What makes a nanobody a better binder for YqgQ?

Target, YqgQ from Schleiferilactobacillus: MPGDIKLRNLYDVQQLLEKFGILVHLGKRLWDIELMTIELEHVYTAGLLDAKIYVKARAVLRRERENELRQQPKNHESSEQQHGR
Starting nanobody, the first working design: QVQLQESGGGLVQPGGSLRLSCAASGSIKSLDSVGWYRQAPGKQREPVAISLPGGSTEYAEPVKGRFTISRDNAQNKVYLQMNSLKPEDTAVYYCWLISDSGPPPSWGQGTQVTVSS

In silico complex, binder last:
């Protein structure tokens, strides 16, 4: 049931999408986050998802995405963040 | 608003090649992730390829080694080079993107790829 859904982490968003028959589990965390972002948008624009739930899910995906990007290998980081400091 | 337009599809024989293009227009500052989905008749839309921030790419297992995603961030374009095409690649292909300028855009009309002898 919508309304009292707990949306704390990536697993919770995955479970939300599964309620619409959408399974995103490719085994690469950043790839899965990006696809969940696309699928979540599609469900919302189709009118199937409450705006408050959508906003919460988007916030989780944005946070999880940011965390994954921070863990990039050395040669992919912005200059000066973690080297020679 | 961002709008997507796919092109480059067509009819090819098995073993042939096609290069798909996707033009993103509208209020776009930058592209973060870009990718391709496809949908065959009577089937769910499925992922094909992704190009992530930082340059890494990933492919769905059925297309690994045959398809290559690329992009031109300056022109907001996404490409899919498709080699060694098989009848099971027959589908409408859709691009998608995530940018820092708003929610992901709505799907475009897609471009039809038909692989048939």
């Amino acid at each position: 049931m919508p309304g009292d859904i707990k949306l704390r982490n990536l697993y919770d968003v995955q479970q939300l999408l599964e309620k619409f028959g959408i399974l995103v589990h490719l085994g690469k965390r950043l790839w899965d986050i990006e696809l969940m972002t696309i699928e979540l948008e599609h469900v919302y624009t189709a009118g199937l998802l409450d705006a408050k739930i959508y906003v919460k899910a988007r916030a989780v995906l944005r946070r999880e995405r940011e965390n994954e990007l921070r863990q990039q290998p050395k040669n992919h980081e912005s200059s000066e963040q973690q080297h020679g400091r | 608003q961002v709008q997507l337009q796919e092109s480059g599809g067509g009819l090819v024989q098995p073993g042939g090649s096609l290069r798909l293009s996707c033009a993103a227009s509208g209020s776009i500052k930058s592209l973060d992730s870009v990718g391709w989905y496809r949908q065959a008749p009577g089937k769910q839309r499925e992922p094909v390829a992704i190009s992530l921030p930082g340059g890494s790419t990933e492919y769905a297992e059925p297309v690994k080694g045959r398809f290559t995603i690329s992009r031109d961030n300056a022109q907001n374009k996404v490409y899919l080079q498709m080699n060694s095409l098989k009848p099971e690649d027959t589908a409408v292909y859709y691009c998608w993107l995530i940018s820092d300028s708003g929610p992901p855009p709505s799907w475009g009309q897609g471009t039809q790829v038909t692989v048939s002898s």

Every structure and every outcome below is computed from predicted models, and none has been measured in a laboratory.

1. What does the first candidate, carrying the single mutation L52E in CDR2, do to the working design?
Prediction: predicted affinity decreases, so the starting sequence remains the working design. Leu52 of the binder rests against the target's Leu30, one nonpolar side chain on another. Glu52 still reaches Leu30, but it also brings a negative charge close to the target's Glu34, which is negative too. The binder's neighboring Pro53 loses its contact with the target's Leu69. Repulsion between the two glutamates is a plausible part of the cost here.

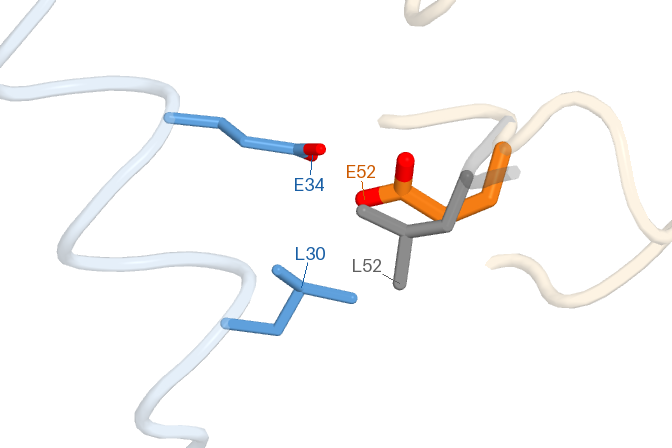
L52E up close, with the old side chain in gray, the new one in orange, and the target's Leu30 and Glu34 in blue. In every panel, a dashed line is a polar contact in that particular model; the discussion ignores those that don't recur across predictions.

2. How does a candidate with three mutations fare, I50P and E58Q in CDR2 and L97I in CDR3?
Prediction: the combination is predicted to be harmful, and the working design does not change. Ile50 packs against the target's Trp31 and Glu34, whereas Pro50 only grazes Leu26 and Leu35. Glu58 forms a salt bridge with the target's Lys28 and lies against Trp31. Gln58 keeps the Trp31 contact, adds Leu26, and its side chain hydrogen-bonds to the backbone of Leu26, but being neutral it cannot replace the salt bridge. Residue 97 brushes the target's Ile38 either way, and the binder's Leu52 gains contact with Trp31. The lost contacts of Ile50 and the lost charge pair may both matter, but the three mutations are not separated.

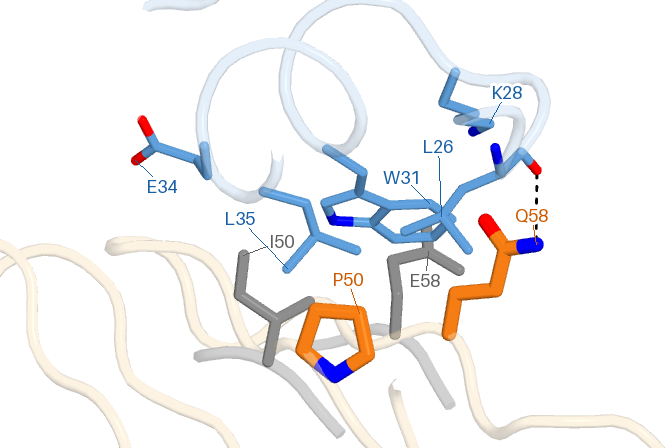
I50P and E58Q up close, with the target's Leu26, Lys28, Trp31, Glu34 and Leu35.

3. What if Ile50 in CDR2 is changed by itself, through I50Y?
Prediction: predicted affinity decreases sharply, and the working design stays as it is. Ile50 fills a spot against the target's Trp31 and Glu34. With Tyr50 the model no longer settles on a trustworthy placement of the binder, so no new contacts can be read from it. Tyrosine is larger than isoleucine and carries a polar hydroxyl; a likely inference is that this spot has no room for the extra bulk.

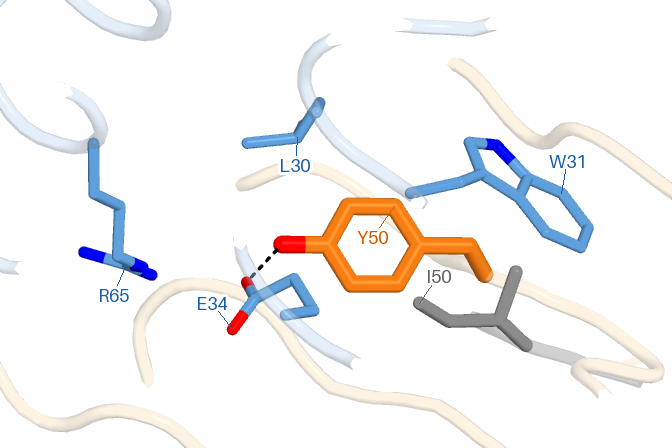
I50Y up close, with the target's Leu30, Trp31, Glu34 and Arg65.

4. What follows from combining S33L in CDR1, Y59M in CDR2 and I98R in CDR3?
Prediction: this candidate is predicted to be very harmful, and the working design is kept. Ser33 hydrogen-bonds to the target's Glu34 and packs on it. Tyr59 merely brushes Trp31. Ile98 sits against Glu34, Thr37 and Ile38. Once all three are replaced, the modelled complex has no dependable arrangement. Leucine cannot make the side-chain hydrogen bond that serine makes, which may contribute, but the share of each mutation is unknown.

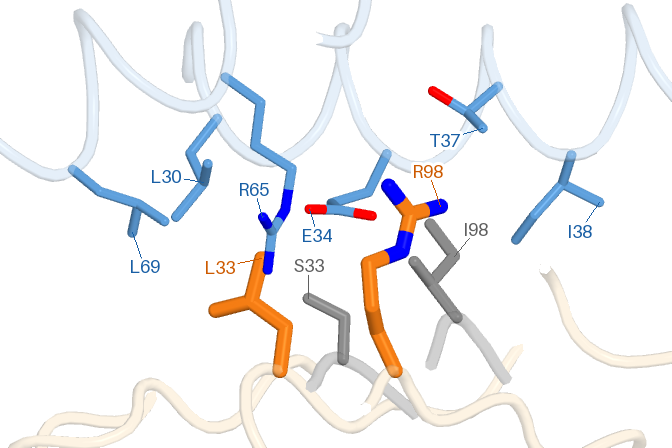
S33L and I98R up close, with the target's Leu30, Glu34, Thr37, Ile38, Arg65 and Leu69.

5. Does a different trio at overlapping positions behave otherwise: S33K in CDR1, L52V in CDR2 and I98Q in CDR3?
Prediction: predicted affinity again falls by a large margin, leaving the working design untouched. The side chains given up are Ser33, bonded to the target's Glu34; Leu52, resting on Leu30; and Ile98, packed on Glu34, Thr37 and Ile38. The model offers no reliable position for their replacements. Lys33 might have been expected to attract the negative Glu34, yet no such pairing can be read with confidence. Polar Gln98 is a poor match for the nonpolar contact with Ile38, one possible reason among three joint changes.

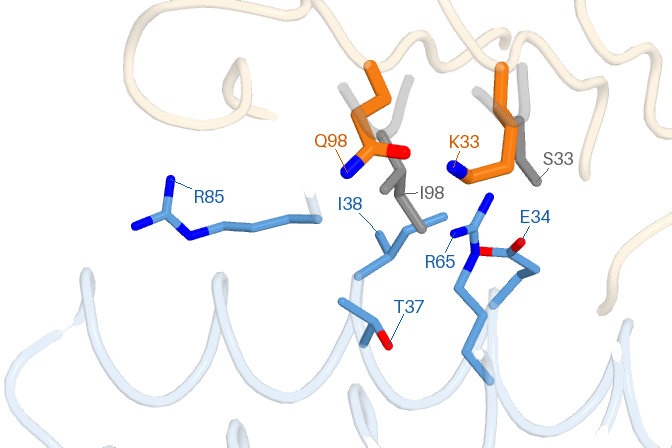
S33K and I98Q up close, with the target's Glu34, Thr37, Ile38, Arg65 and Arg85.

6. What is expected when S33P in CDR1, Y59D in CDR2 and W96H in CDR3 are made together?
Prediction: the set is predicted to be strongly harmful, and the working design carries on unaltered. Trp96 is a broad aromatic side chain lying across the target's Glu34, Leu35 and Ile38. Ser33 holds Glu34 by a hydrogen bond, and Tyr59 has only a light touch on Trp31. The mutated complex cannot be placed with confidence. Histidine is smaller and more polar than tryptophan, so it probably covers the nonpolar Leu35 and Ile38 less well, though the other two mutations may share the blame.

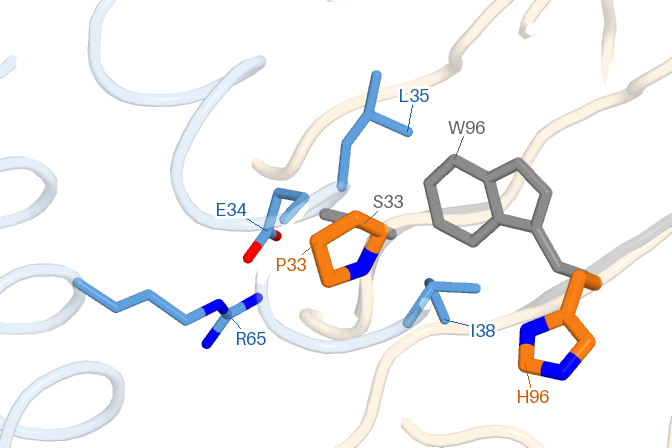
S33P and W96H up close, the variant laid onto the earlier design's pose, with the target's Glu34, Leu35, Ile38 and Arg65.

7. Can Pro53 in CDR2 give way to a charged residue, as in P53D?
Prediction: predicted affinity decreases, and the proline stays in the working design. Pro53 packs on the target's Leu69. Asp53 leaves that leucine and only skims Lys74, without a listed salt bridge. The likely reason is simple: a charged side chain is a poor substitute for a compact nonpolar one beside leucine.

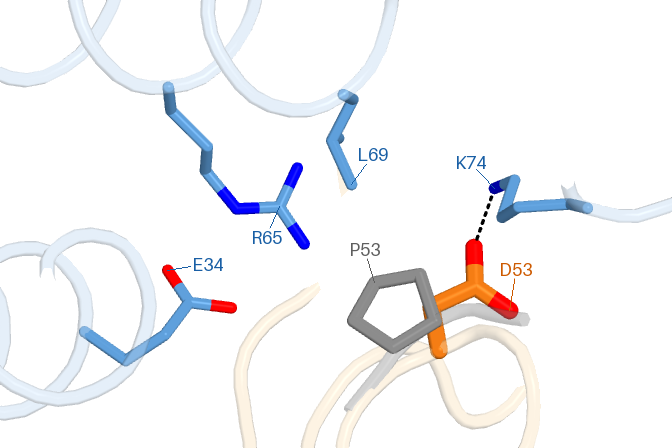
P53D up close, with the target's Glu34, Arg65, Leu69 and Lys74.

8. What does S33D, a lone mutation in CDR1, do?
Prediction: the change is predicted to be harmful, so Ser33 is retained. Ser33 hydrogen-bonds to the target's Glu34. Asp33 places a negative charge near that same glutamate while forming a salt bridge with Arg65. The binder shifts in its pose: Asp32 gives up its own salt bridge with Arg65, and Tyr37 loses its packing and hydrogen bond with Glu39, while Glu58 gains a hydrogen bond to Trp31. The new salt bridge thus replaces an old one, and repulsion from Glu34 probably adds a cost.

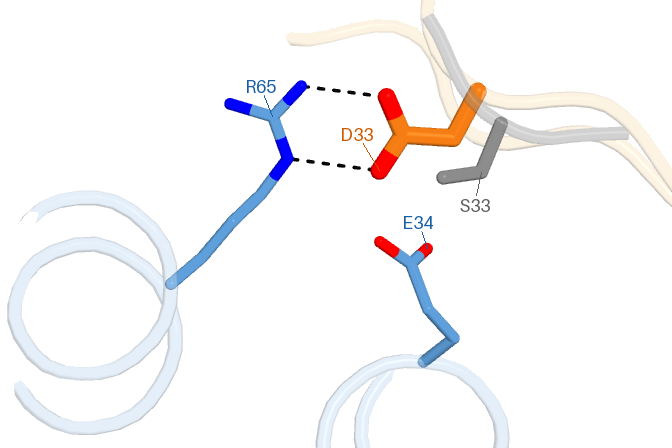
S33D up close, with the target's Glu34 and Arg65.

9. How does a candidate with K29S in CDR1 and both I98K and D100N in CDR3 compare?
Prediction: predicted affinity decreases, and none of the three is carried forward. Residue 29 has no steady target contact before or after. Ile98 packs on the target's Glu34, Thr37 and Ile38; Lys98 gains a salt bridge with Glu34 but loses Ile38 and sits near the like-charged Arg65. Asn100 picks up a hydrogen bond to Arg65, as does the backbone of Leu31, and Pro105 reaches Ile38. Against this, Asp32 loses its salt bridge with Arg65, Tyr37 its packing on Glu39, and Trp96 its contact with Leu35. New polar contacts apparently do not repay the losses, though no single mutation can be blamed.

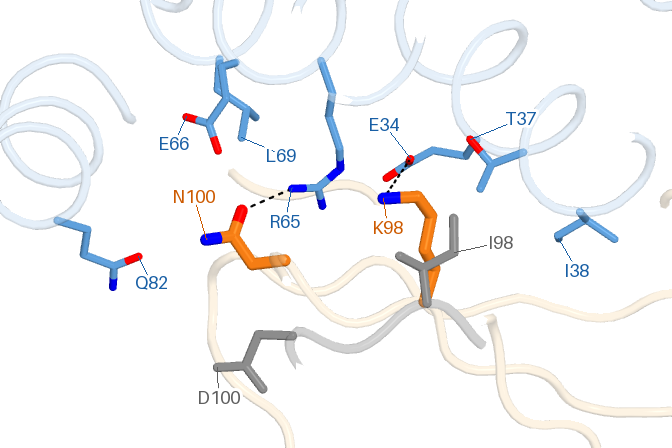
I98K and D100N up close, with the target's Glu34, Thr37, Ile38, Arg65, Glu66, Leu69 and Gln82.

10. What if Leu52 in CDR2 becomes a large aromatic residue, through L52W?
Prediction: L52W is predicted to be very harmful, and the working design keeps Leu52. Leucine there rests on the target's Leu30. With tryptophan, the model gives no placement worth trusting. Trp52 is nonpolar enough to suit a leucine neighbor, so its greater size is the likelier problem.

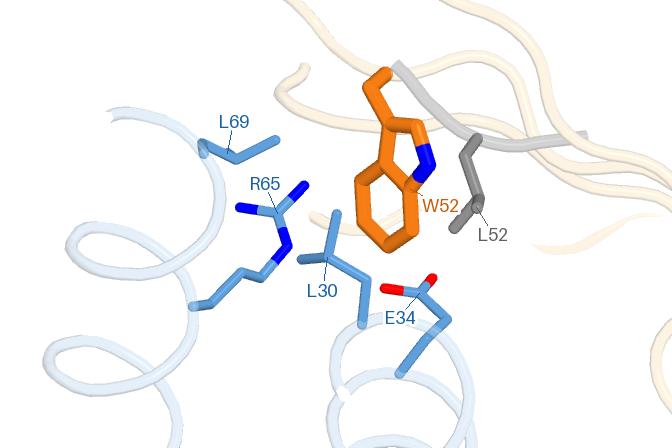
L52W up close, with the target's Leu30, Glu34, Arg65 and Leu69.

11. What happens when L31D in CDR1 joins L52E and E58D in CDR2?
Prediction: predicted affinity increases, and all three mutations enter the working design. The backbone of Asp31 hydrogen-bonds to the target's Arg65. Glu52 still packs on Leu30 and still lies near Glu34. Asp58 keeps its packing on Trp31, though the salt bridge to Lys28 is absent from this model. Elsewhere, Tyr37 gains Ile38 and a hydrogen bond to His42, and Arg45 packs on His42; Asp32 loses its salt bridge with Arg65, Ser33 its packing on Glu34, and Tyr37 its packing on Leu35. L52E alone is predicted to be harmful in the starting design, so the benefit must depend on its partners or on the combination. The contacts do not settle which.

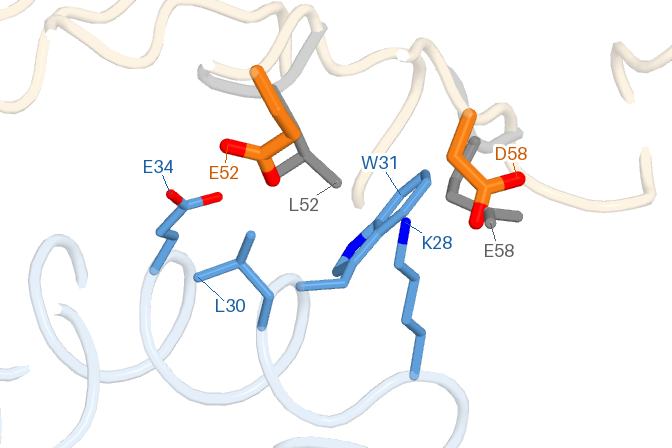
L52E and E58D up close, with the target's Lys28, Leu30, Trp31 and Glu34.

12. Starting from that updated design, what do D32G in CDR1 and P53K and Y59F in CDR2 do together?
Prediction: the trio is predicted to be harmful, and the working design stays put. Residue 32 now only grazes the target's Arg65, as aspartate or as glycine, and residue 59 only grazes Trp31, as tyrosine or as phenylalanine. The clearer changes are that Lys53 loses Pro53's contact with Leu69, and that the backbone hydrogen bond from Asp31 to Arg65 disappears. Losing the nonpolar contact at Leu69 is a reasonable suspect, but the mutations come as a group.

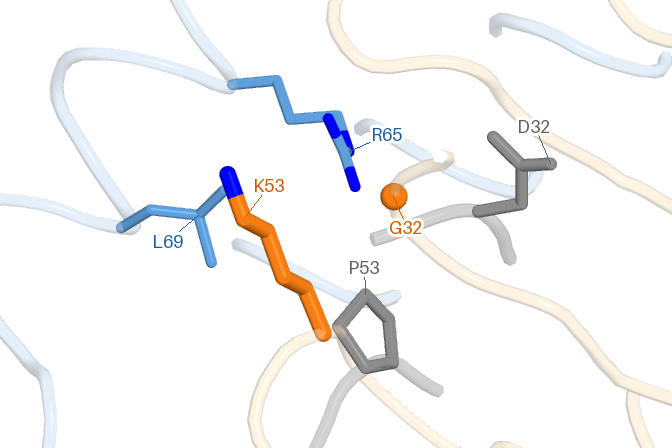
D32G and P53K up close, with the target's Arg65 and Leu69.

13. Would an aromatic residue serve at position 53 in CDR2, as in P53Y?
Prediction: predicted affinity decreases, and Pro53 is kept. The proline packs on the target's Leu69, while Tyr53 finds no steady partner on the target. Tyrosine's ring could in principle lie against a leucine, but its larger, partly polar side chain evidently does not take up that contact in the model. The lost packing is the likely cost.

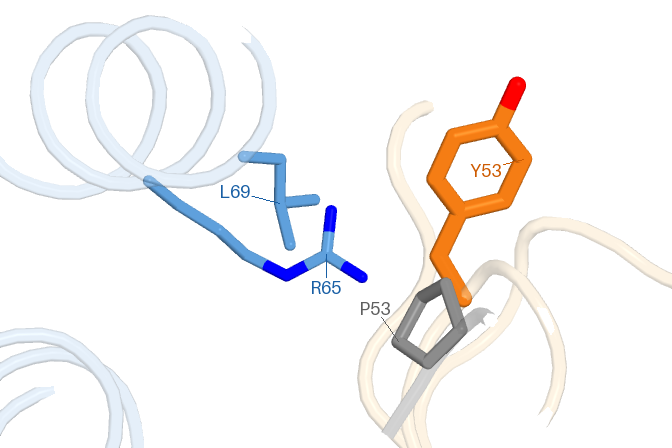
P53Y up close, with the target's Arg65 and Leu69.

14. What is the effect of P103Q in CDR3?
Prediction: the mutation is predicted to be helpful, and Gln103 joins the working design. Before and after, the backbone of residue 103 hydrogen-bonds to the target's Arg58. The new side chain, polar where proline's is not, shows no listed contact of its own. The contacts therefore leave the gain unexplained.

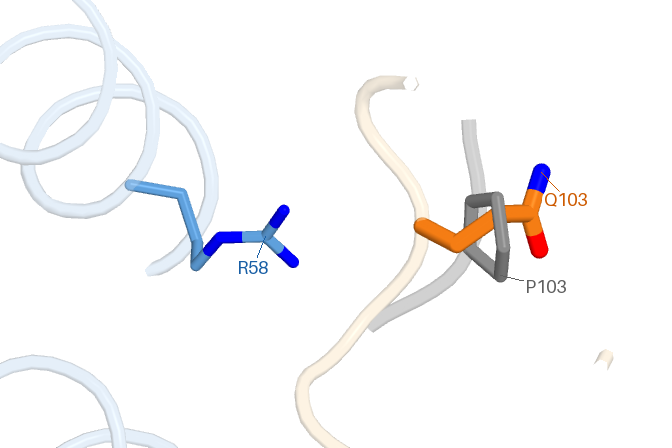
P103Q up close, with the target's Arg58.

15. What does I98V, a small trim to a CDR3 side chain, bring?
Prediction: predicted affinity increases, and Val98 becomes part of the working design. Like Ile98 before it, Val98 packs on the target's Glu34, Thr37, Ile38 and Arg65, and its backbone adds a hydrogen bond to Arg65. Ser33 and Trp96 both gain packing on Glu34, and Glu52 no longer sits close to that like-charged residue. In exchange, Ser33 loses a hydrogen bond to Arg65 and Tyr37 its contact with Ile38. Valine is nonpolar like isoleucine but slightly smaller, which may let the surrounding residues settle a little better.

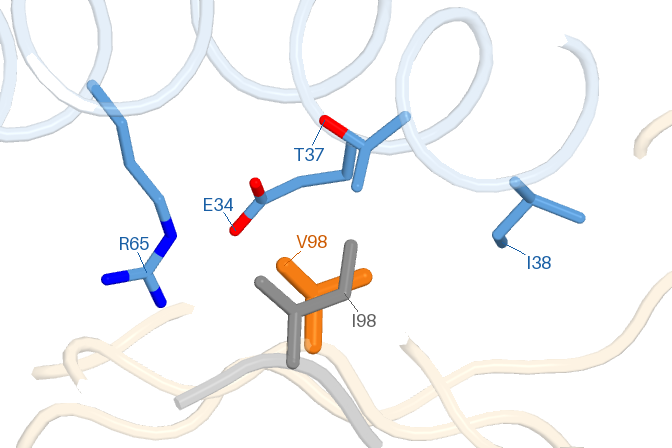
I98V up close, with the target's Glu34, Thr37, Ile38 and Arg65.

16. Does giving position 103 in CDR3 a negative charge, through Q103D, matter?
Prediction: it is predicted to be harmless, with affinity about level, and Gln103 is retained. The backbone hydrogen bond to the target's Arg58 persists. Asp103 could be attracted to a positive arginine, but no side-chain salt bridge appears. Val98 loses its packing on Arg65. The unchanged backbone contact fits an outcome that hardly moves.

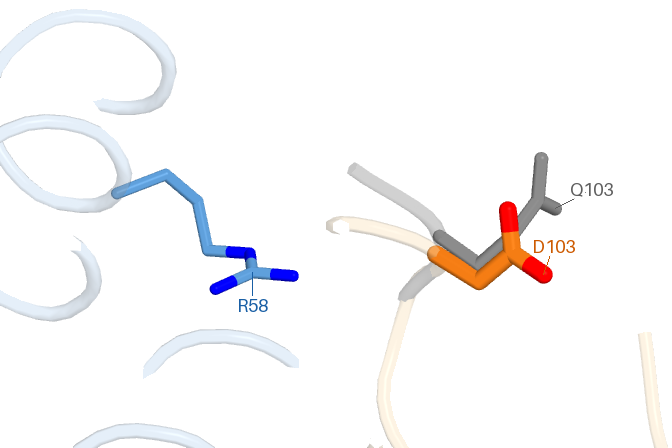
Q103D up close, with the target's Arg58.

17. How does the working design respond to I50G and P53F in CDR2 with P104D in CDR3?
Prediction: predicted affinity decreases sharply, and all three are left out. Ile50 packs on the target's Trp31, which Gly50, having no side chain to speak of, barely meets. Phe53 exchanges Pro53's contact with Leu69 for a faint one with Arg85. Pro104 packs on Glu41, and Asp104 sets a like charge beside it. Val98 also loses its backbone hydrogen bond to Arg65, and Glu52 again lies near Glu34, though Ser33 gains a hydrogen bond to Arg65. Lost nonpolar packing is a likely contributor, but the damage cannot be divided among the three.

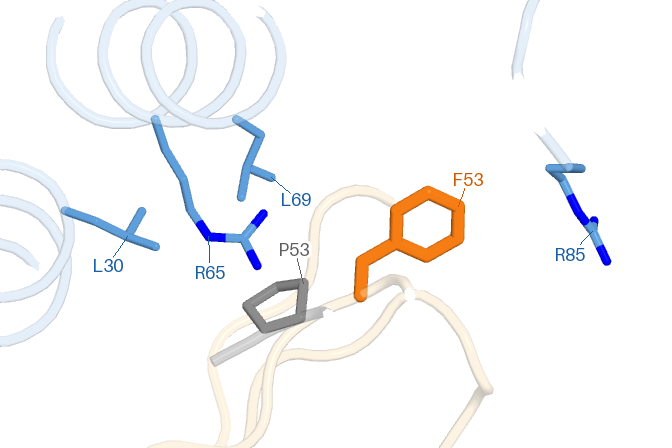
P53F up close, with the target's Leu30, Arg65, Leu69 and Arg85.

18. What if K29S in CDR1 is combined with V98I and Q103G in CDR3?
Prediction: the combination is predicted to be harmful, and the working design holds. Residue 29 again has no steady contact. Ile98 keeps the target's Glu34, Thr37 and Arg65 but loses Ile38 and the backbone hydrogen bond to Arg65. Gly103 preserves the backbone bond to Arg58, and Gly102 adds one to Arg62. Ser33 trades its packing on Glu34 for a hydrogen bond to Arg65, and Glu52 returns to the neighborhood of Glu34. The lost contacts of residue 98 may explain part of the decline; the rest is unresolved.

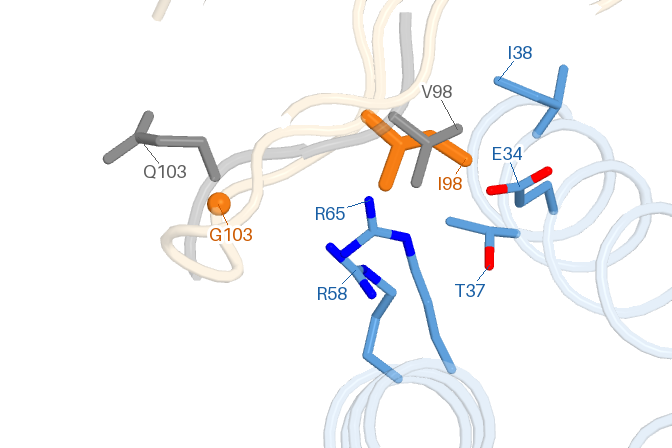
V98I and Q103G up close, with the target's Glu34, Thr37, Ile38, Arg58 and Arg65.

19. Does Y59R in CDR2 change the picture?
Prediction: hardly at all; the mutation is predicted to be harmless, and Tyr59 stays. Tyrosine and arginine differ greatly in charge and shape, yet each only brushes the target's Trp31. A side chain with so little contact probably has little influence.

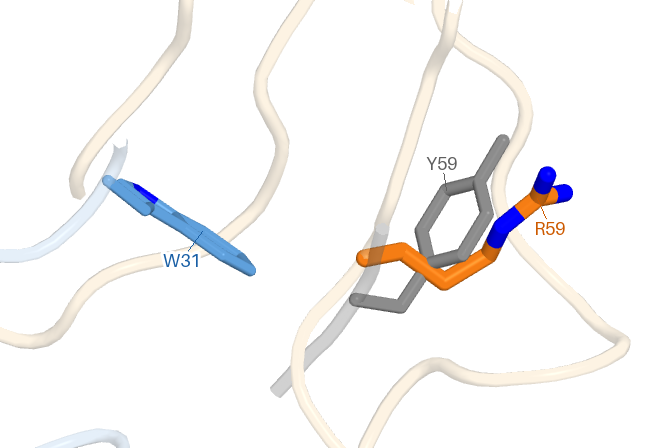
Y59R up close, with the target's Trp31.

Which design comes out best?
Prediction: the best is the working design that already carries L31D, L52E, E58D, P103Q and I98V, and its predicted affinity is far above that of the starting nanobody.
Final design: QVQLQESGGGLVQPGGSLRLSCAASGSIKSDDSVGWYRQAPGKQREPVAISEPGGSTDYAEPVKGRFTISRDNAQNKVYLQMNSLKPEDTAVYYCWLVSDSGQPPSWGQGTQVTVSS

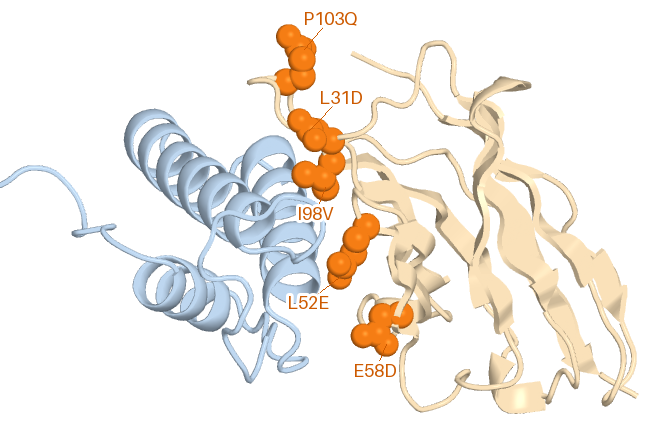
The whole final complex, with the target in pale blue, the binder in pale orange, and the side chains that differ from the start as orange spheres.

What does this target want from a binder?
The predictions favor a compact nonpolar core flanked by well-placed polar contacts. In CDR2, position 50 is best left as isoleucine against the target's Trp31: tyrosine alone is strongly harmful, and proline and glycine both appear in losing combinations. Position 53 favors proline on Leu69, since aspartate and tyrosine each fail alone, and lysine and phenylalanine fail in company. Position 52 should avoid tryptophan, while glutamate is acceptable only in the right context. Position 58 favors an acid, which in the final model pairs with Lys28.

In CDR3, position 98 favors a modest nonpolar side chain, valine above all, against Thr37 and Ile38; candidates with lysine, arginine or glutamine there all do worse, though never with that mutation alone. Trp96 is worth keeping for its broad contact with Glu34 and Ile38, although its one replacement came with others. Pro104 and Pro105 pack near Glu41, where an added negative charge looks unwise. Position 103 is more tolerant, with its backbone holding Arg58.

In CDR1, Ser33 suits Glu34 through a small side chain and a hydrogen bond; aspartate is harmful alone, and larger or differently shaped residues fail in combinations. Arg65 welcomes the backbone of Asp31 and, in the final model, a salt bridge from Asp100. Position 59 matters little for arginine. Overall, the predictions favor keeping the nonpolar contacts, avoiding bulk in CDR2 and negative charge beside Glu34 or Glu41, and judging combinations as combinations.